User: A tryptophan, the only one in the target, sits in a loop at the edge of this site. The target is a DUF3908 family protein from Clostridium, possibly just one domain of it, and the binder is a nanobody, numbered sequentially rather than by an antibody scheme.

Target: MEINFEELYNVFKAKSAWDSNYKKEYTLFNGIKKLIDVEAIKAIYPKNLFVEEENLKVIILTDTSICLFELLDSNKLNGFCTSRGSIGSLNIDMDCEYRGNNQLEIKFYDKESIILNGEKDTNEYYRDKMNEKIREIFKELS

Starting nanobody: DVQLVESGGGLVQPGGSLRLSCAASESSVEDYIMAWYRQGPGEQRELVAVIFPDGSIYYADSVKGRFTISRDNAKNMVYLLMSNLRPEDTAVYYCNRIFSNPWGQGTQVTVSS

Here is the predicted structure of the unmutated complex.
Amino acid sequence: MEINFEELYNVFKAKSAWDSNYKKEYTLFNGIKKLIDVEAIKAIYPKNLFVEEENLKVIILTDTSICLFELLDSNKLNGFCTSRGSIGSLNIDMDCEYRGNNQLEIKFYDKESIILNGEKDTNEYYRDKMNEKIREIFKELS
Amino acid sequence: DVQLVESGGGLVQPGGSLRLSCAASESSVEDYIMAWYRQGPGEQRELVAVIFPDGSIYYADSVKGRFTISRDNAKNMVYLLMSNLRPEDTAVYYCNRIFSNPWGQGTQVTVSS
Repeated sequence: MEINFEELYNVFKAKSAWDSNYKKEYTLFNGIKKLIDVEAIKAIYPKNLFVEEENLKVIILTDTSICLFELLDSNKLNGFCTSRGSIGSLNIDMDCEYRGNNQLEIKFYDKESIILNGEKDTNEYYRDKMNEKIREIFKELS
Repeated sequence: DVQLVESGGGLVQPGGSLRLSCAASESSVEDYIMAWYRQGPGEQRELVAVIFPDGSIYYADSVKGRFTISRDNAKNMVYLLMSNLRPEDTAVYYCNRIFSNPWGQGTQVTVSS
């Protein structure tokens, strides 16, 4: 079973009862449900998952689009969706050794790049899973 | 990289109790978000209970008040104590780390009147 919308939603729902910081992530996922058909999601990447002091940034791929969402202060959801055709290049730096790190740069023609990095985007316990997800995202977009 | 082995399932009458066990071989269960899931016949797998590294606990509404998740860090074990079992609790139960790799075999729980 992979990182997906339902699992992330359940984790943030569960934790929000104990920790107000997780209430923000739960609010973010509720907001995304209002904007994106969950059944249309082909891949999801939770940048800064379980990284203290960083905002969670949720990257979502559909058949036609790549989106990024985050919750700003005061319960403000901010984000964008753009066509996959707006991607100019995918640059991957993959460490091929056992449990090696992956970095993927998604370069757009008209927006700042999105950088995915397994070691930076989560805590030490979930790095391998995030690196699996980075490879999944590369396959999905290429 | 972590082996999780579920055990403790069986046949039980309605109103009965069972304790499921989940043994981890390599990684400390206290460092991960650990969960029990279940899958009934023809159903999608659903989350049942979660225990977080800091000890916070979540239960699905359908089992709240009847099931108890716990862990024993010294033995590297996670448990699910199921009380007041109902026919609708019949399922294969799986222990896993949240966002885990492939599922194990699970342990069958059958509640039969």

How do they fit together?

Expert: Every structure and every effect on binding here is computed, not measured. That tryptophan, W18, and the target's helical A14 and K15 face the binder's CDR2, where D54 forms a salt bridge with K15. CDR1 meets the target's loop aromatics F50, Y125 and Y126, while framework Y37 hydrogen-bonds to its E7. From CDR3, F99 nestles among the target's I3, E7, L8, V11, F50 and Y126. This design is the initial reference, meaning the best so far, against which a new design is compared.

User: What happens with the binder substitutions I33L, S56E and F99L, one in each CDR?

Expert: The predicted effect is strongly negative. In the reference, I33 rests on the target's F50 and hydrogen-bonds through its backbone to Y126, S56 bonds to K15, and F99 fills a largely hydrophobic patch. The new design has no reliable pose, so its contacts cannot show which substitution is responsible.

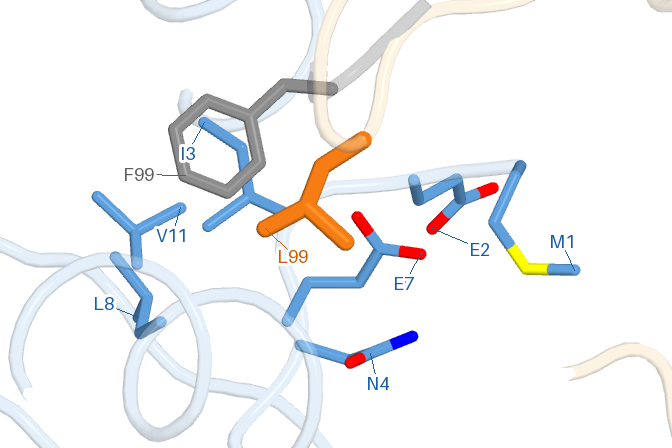
F99L, overlaid on the reference pose near target I3, E7, L8 and V11, with the old side chain gray, the new one orange and target residues blue. Here and below, any dashes link polar atoms that lie close in one sampled model; the text goes by what most predictions agree on, which may be fewer bonds.

User: And I98T with N101D, in CDR3?

Expert: This pair has a large negative predicted effect, and the binder's placement becomes uncertain. Before, I98 lies against the target's V11, and N101 makes a backbone hydrogen bond with M1. Threonine's hydroxyl may suit that nonpolar neighbor poorly, though its effect is not separated from the aspartate's.

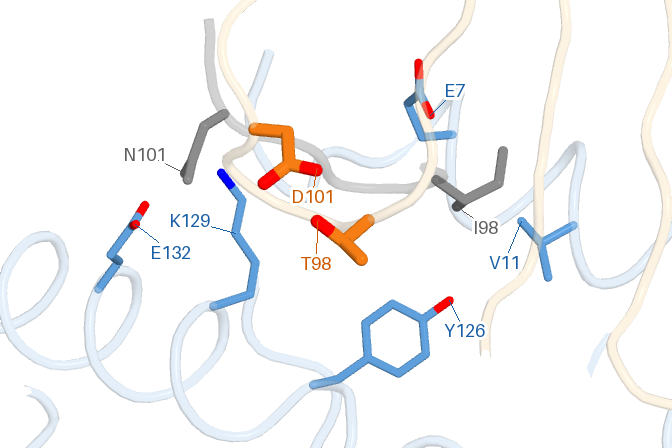
I98T and N101D, overlaid on the reference pose near target E7, V11 and K129.

User: What about I57T in CDR2, with I98V and S100L in CDR3?

Expert: The predicted effect is positive, and this design becomes the reference. Position 100 trades a backbone hydrogen bond with the target's M1 for leucine packing against Y126 and K129. V98 keeps the V11 contact, while T57 loses the backbone bond to W18 and only grazes it. Leucine covering an aromatic ring and a lysine's hydrocarbon stem is a plausible gain, but the substitutions share the credit.

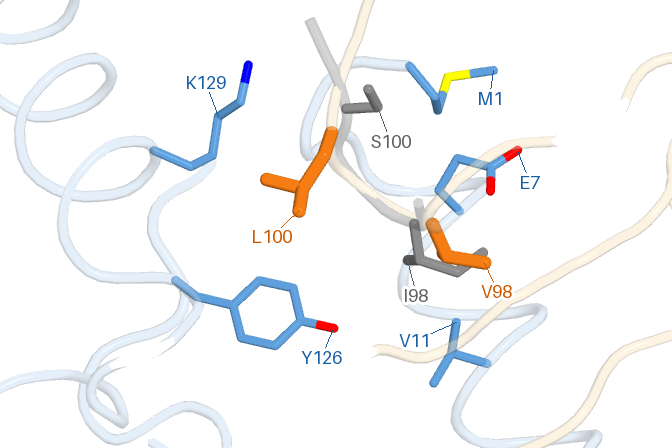
S100L and I98V with target V11, Y126 and K129.

User: How does S56E in CDR2 fare with N101G in CDR3?

Expert: It is sharply negative in the prediction, with no dependable pose. In the reference, S56 hydrogen-bonds to the target's K15 and lies against W18, while N101 just brushes M1, E2 and K129. Glutamate might seem a natural partner for that lysine, but nothing here supports such a pairing.

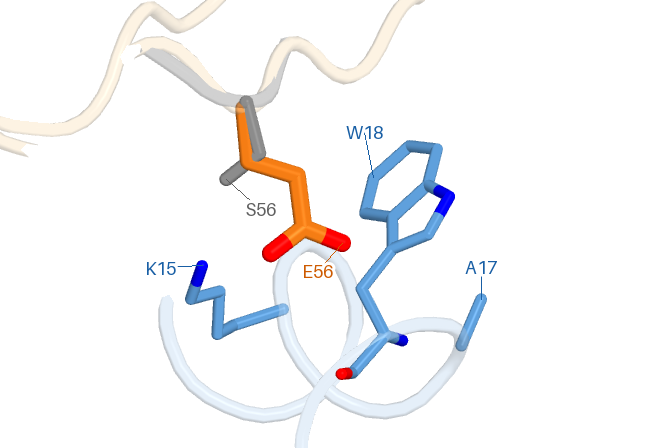
S56E, overlaid on the reference pose beside target K15, A17 and W18.

User: Suppose CDR2 takes F52Q and Y58F.

Expert: A large negative effect is predicted. Both original rings rest on the target's A14, and F52 also covers K15. Glutamine removes one ring, and phenylalanine strips the hydroxyl from the other. Losing the nonpolar face of F52 could be costly, but the new pose is too uncertain to confirm it.

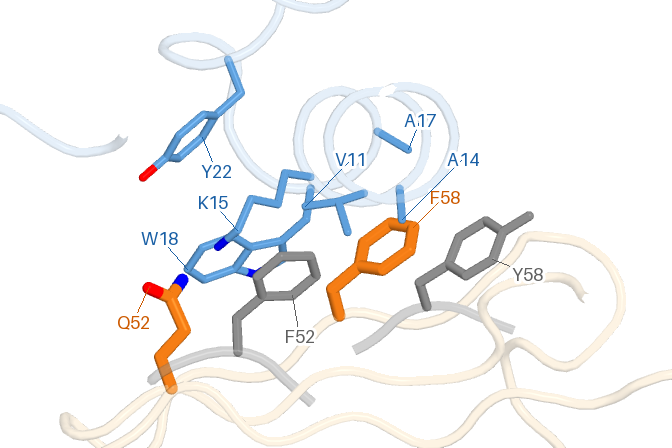
F52Q and Y58F near target A14, K15, W18 and Y22.

User: What do D31N and I33S do in CDR1?

Expert: Their predicted effect is strongly negative, and no convincing complex emerges. D31 normally hydrogen-bonds to the target's Y125 and packs against it, which asparagine could also do. Serine, however, is too small and polar to replace I33 against F50, making it the likelier suspect.

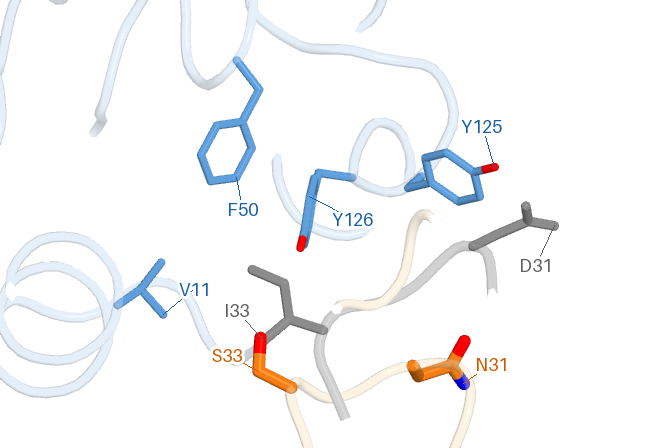
I33S and D31N with target F50, Y125 and Y126.

User: And D31N paired with N101D?

Expert: The predicted effect is strongly positive, making this the new reference. N31 keeps the hydrogen bond and packing with the target's Y125, and D101 goes from a glancing contact to a backbone hydrogen bond with M1. Elsewhere, binder Y32 packs against Y126 and F52 reaches Y22, though S56 loses its bond to K15. Both substitutions appeared earlier in poorly rated designs, which suggests that I33S and I98T were the liabilities there.

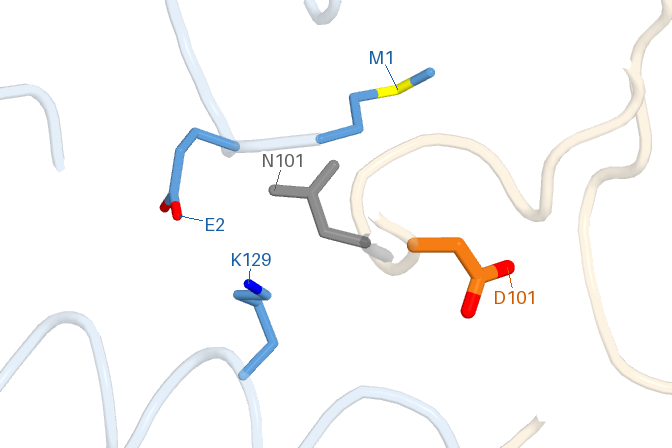
N101D beside target M1, E2 and K129.

User: What if CDR3 takes L100S and D101G?

Expert: That has a large negative predicted effect. Both new residues make backbone hydrogen bonds with the target's M1, and binder S56 and T57 regain bonds to K15 and W18. However, the L100 packing against Y126 and K129 disappears, as does the F52 contact with Y22. The added hydrogen bonds apparently do not compensate.

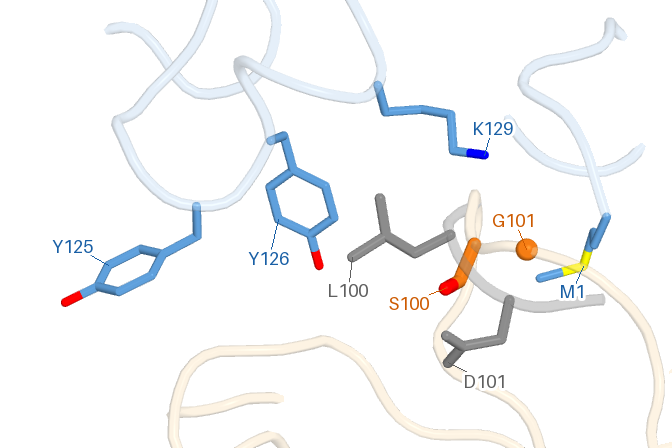
L100S and D101G with target M1, Y126 and K129.

User: How about S56E with F99L?

Expert: The prediction is negative. Where S56 only skims the target's K15, E56 hydrogen-bonds to W18 and packs against it, forming no salt bridge with the lysine. L99 touches the same residues as F99, but binder I33 loses its backbone bond to Y126 and F52 leaves Y22. The smaller leucine may fill the patch less completely.

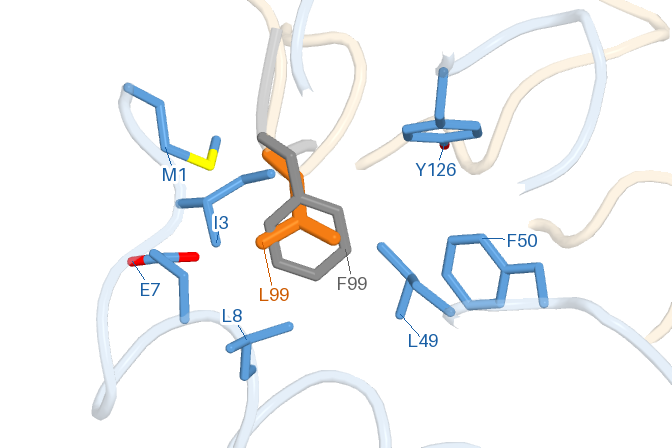
F99L among target I3, E7, L8, F50 and Y126.

User: And S56G with F99L?

Expert: Here too the predicted effect is negative. G56 hardly touches the target's W18, although binder D54 now packs against it and Y58 meets A17. L99 again keeps its neighbors, and the same I33 and F52 contacts vanish. Matching losses with such different residues at 56 point toward F99L, although it is not tested alone.

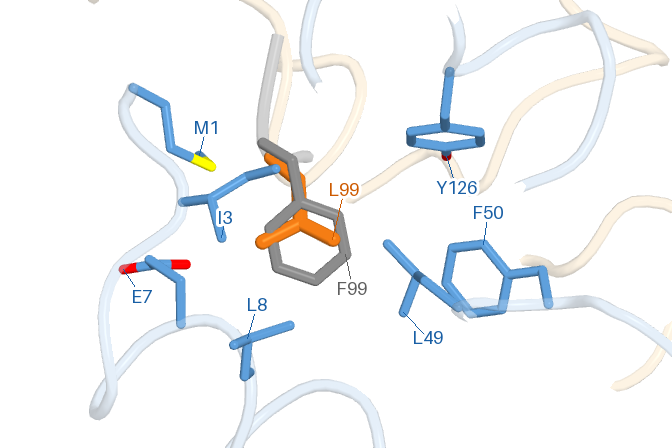
F99L surrounded by target I3, L8, L49, F50 and Y126.

User: What comes of F52Q in CDR2 with V98R in CDR3?

Expert: The pair is strongly negative in the prediction and leaves the binder without a settled position. Glutamine replaces a ring that spans the target's A14, K15 and Y22. V98 lightly touches M1, E7, V11 and Y126, and a long, charged arginine may not fit there, even with acidic E7 nearby.

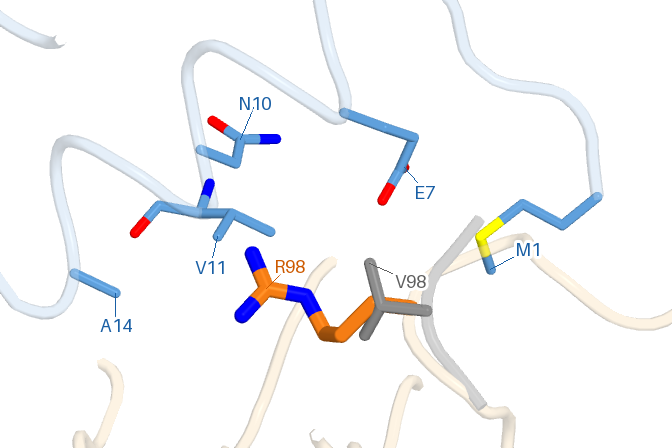
V98R, overlaid on the reference pose near target E7, N10 and V11.

User: What about I33E in CDR1 and Y58I in CDR2?

Expert: The predicted effect is large and negative. Glutamate puts a charge where I33 meets the target's F50, and isoleucine removes the ring lying on A14. Burying a carboxylate beside phenylalanine would usually be costly, but the modelled pose is too doubtful to assign blame.

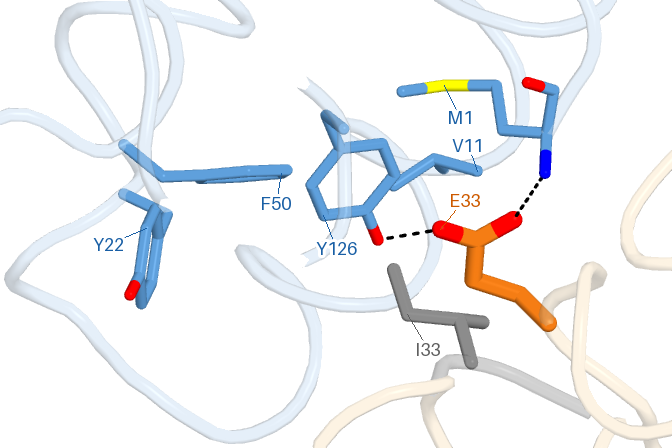
I33E near target V11, Y22, F50 and Y126.

User: Consider T57S in CDR2, with D101S and P102F in CDR3.

Expert: Together they have a strongly negative predicted effect. S101 keeps the backbone bond to the target's M1 and packs against it, while S57 and F102 lose their predecessors' faint contacts with W18 and M1. Binder F52 gains V11 but leaves Y22, Y32 leaves Y126, and N96 leaves M1. Removing proline might loosen CDR3, though the contacts do not establish a cause.

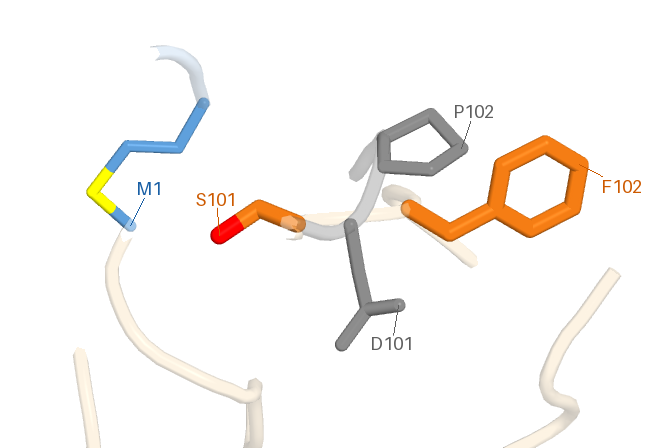
D101S and P102F beside target M1.

User: How do N96G, L100R and D101T behave, all in CDR3?

Expert: Their predicted effect is heavily negative, with no trustworthy pose. In the reference, N96 packs against the target's M1, D101 bonds to its backbone, and L100 covers Y126 and K129. Glycine adds flexibility and arginine brings positive charge near that lysine, so either might unsettle the loop.

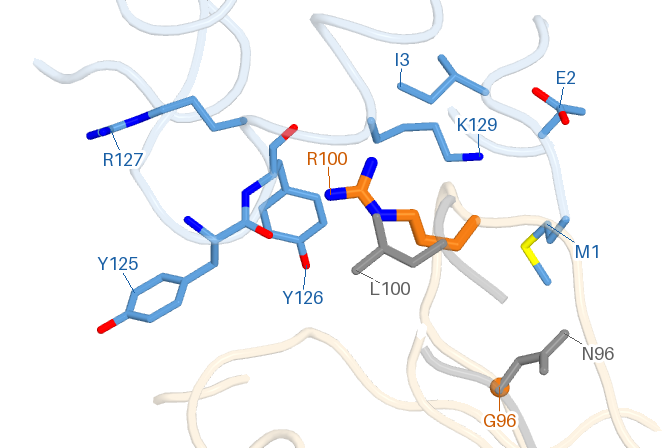
L100R and N96G, overlaid on the reference pose near target M1, Y126 and K129.

User: And Y32R in CDR1 with N96R in CDR3?

Expert: A positive effect is predicted, and this design takes over as the reference. R96 exchanges packing against the target's M1 for a salt bridge with E7, while R32 keeps Y125 but gives up Y126. Binder S56 regains its K15 bond, Y37 and D101 lose their M1 interactions, and L100 leaves K129. Pairing with E7 is an appealing explanation, but neither arginine is tested alone.

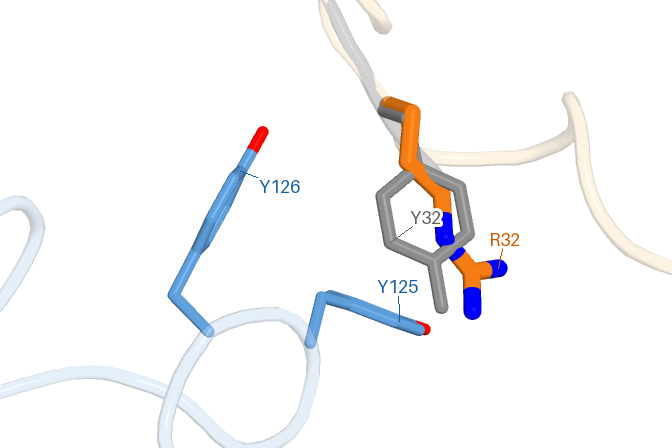
Y32R beside target Y125 and Y126.

User: What happens with R96N, F99L and L100S in CDR3?

Expert: The predicted effect is strongly negative. These substitutions remove the arginine paired with the target's E7, the ring in its hydrophobic patch and the leucine against Y126. No credible pose remains, so their separate costs are unknown.

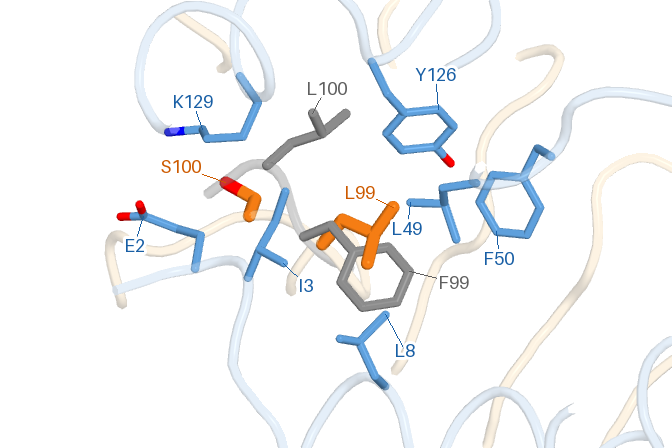
F99L and L100S, overlaid on the reference pose near target I3, L8, F50 and Y126.

User: What about F52P and T57P in CDR2, with D101T in CDR3?

Expert: Prediction gives a large negative effect and an unresolved placement. T57 and D101 only graze the target's W18 and E2, but F52 has substantial contact with A14, K15 and Y22. Besides removing that ring, the prolines restrict the backbone and could distort CDR2.

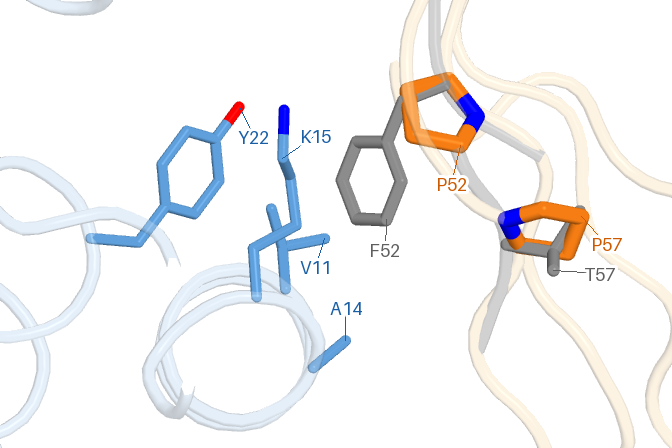
F52P and T57P, overlaid on the reference pose near target A14, K15 and Y22.

User: And R32Y in CDR1 with L100R in CDR3?

Expert: The predicted effect is strongly negative. Y32 packs against the target's Y125, as R32 does. R100 keeps Y126 and adds packing with K129, a hydrogen bond to the Y125 backbone and a salt bridge with D128. Meanwhile, binder Y37 loses its packing with E7, F52 leaves Y22, and S56 swaps its K15 bond for packing with W18. The attractive local gains may come at the expense of the wider fit.

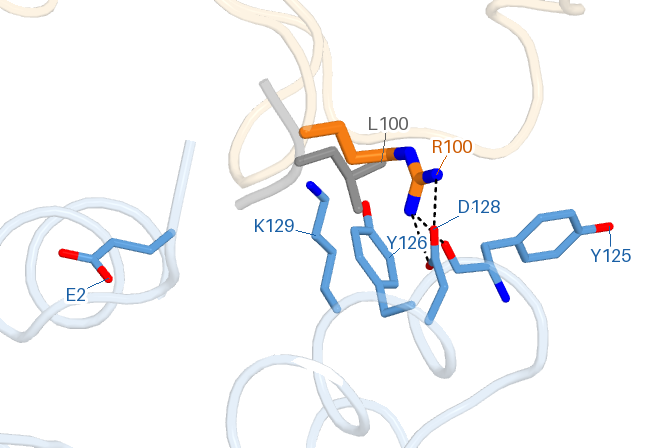
L100R among target Y125, Y126, D128 and K129.

User: Which design is best overall?

Expert: The one carrying D31N, Y32R, I57T, N96R, I98V, S100L and N101D. Its interface is modelled with confidence, and it is predicted to bind far better than the start.

Final nanobody: DVQLVESGGGLVQPGGSLRLSCAASESSVENRIMAWYRQGPGEQRELVAVIFPDGSTYYADSVKGRFTISRDNAKNMVYLLMSNLRPEDTAVYYCRRVFLDPWGQGTQVTVSS

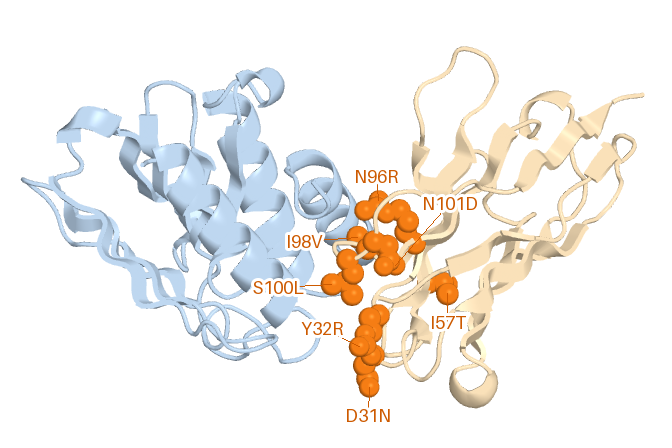
The whole final complex, with the target pale blue, the binder pale orange and side chains that differ from the start as orange spheres.

User: So what does this target want from a binder?

Expert: The predictions favor a hydrophobic center: binder F99 in the patch around the target's I3, L8, V11, F50 and Y126, supported by I33 against F50, V98 against V11 and L100 against Y126. Along the helix, they favor aromatic F52 over A14, K15 and Y22, with Y58 beside A14.

Around that center, the favored design has R96 and Y37 engaging the target's E7, D54 and S56 engaging K15, and N31 and R32 at Y125. It keeps D101, although its contacts do not explain why that might help, and it needs little contact with W18.

The predictions argue against polar or charged residues at binder positions 33 and 98, losing the rings at 52 or 99, glutamate at 56, and serine or arginine in place of L100. Since substitutions always come in groups, these preferences are inferences. Extra hydrogen bonds or salt bridges appear to be a poor trade when packing elsewhere is lost.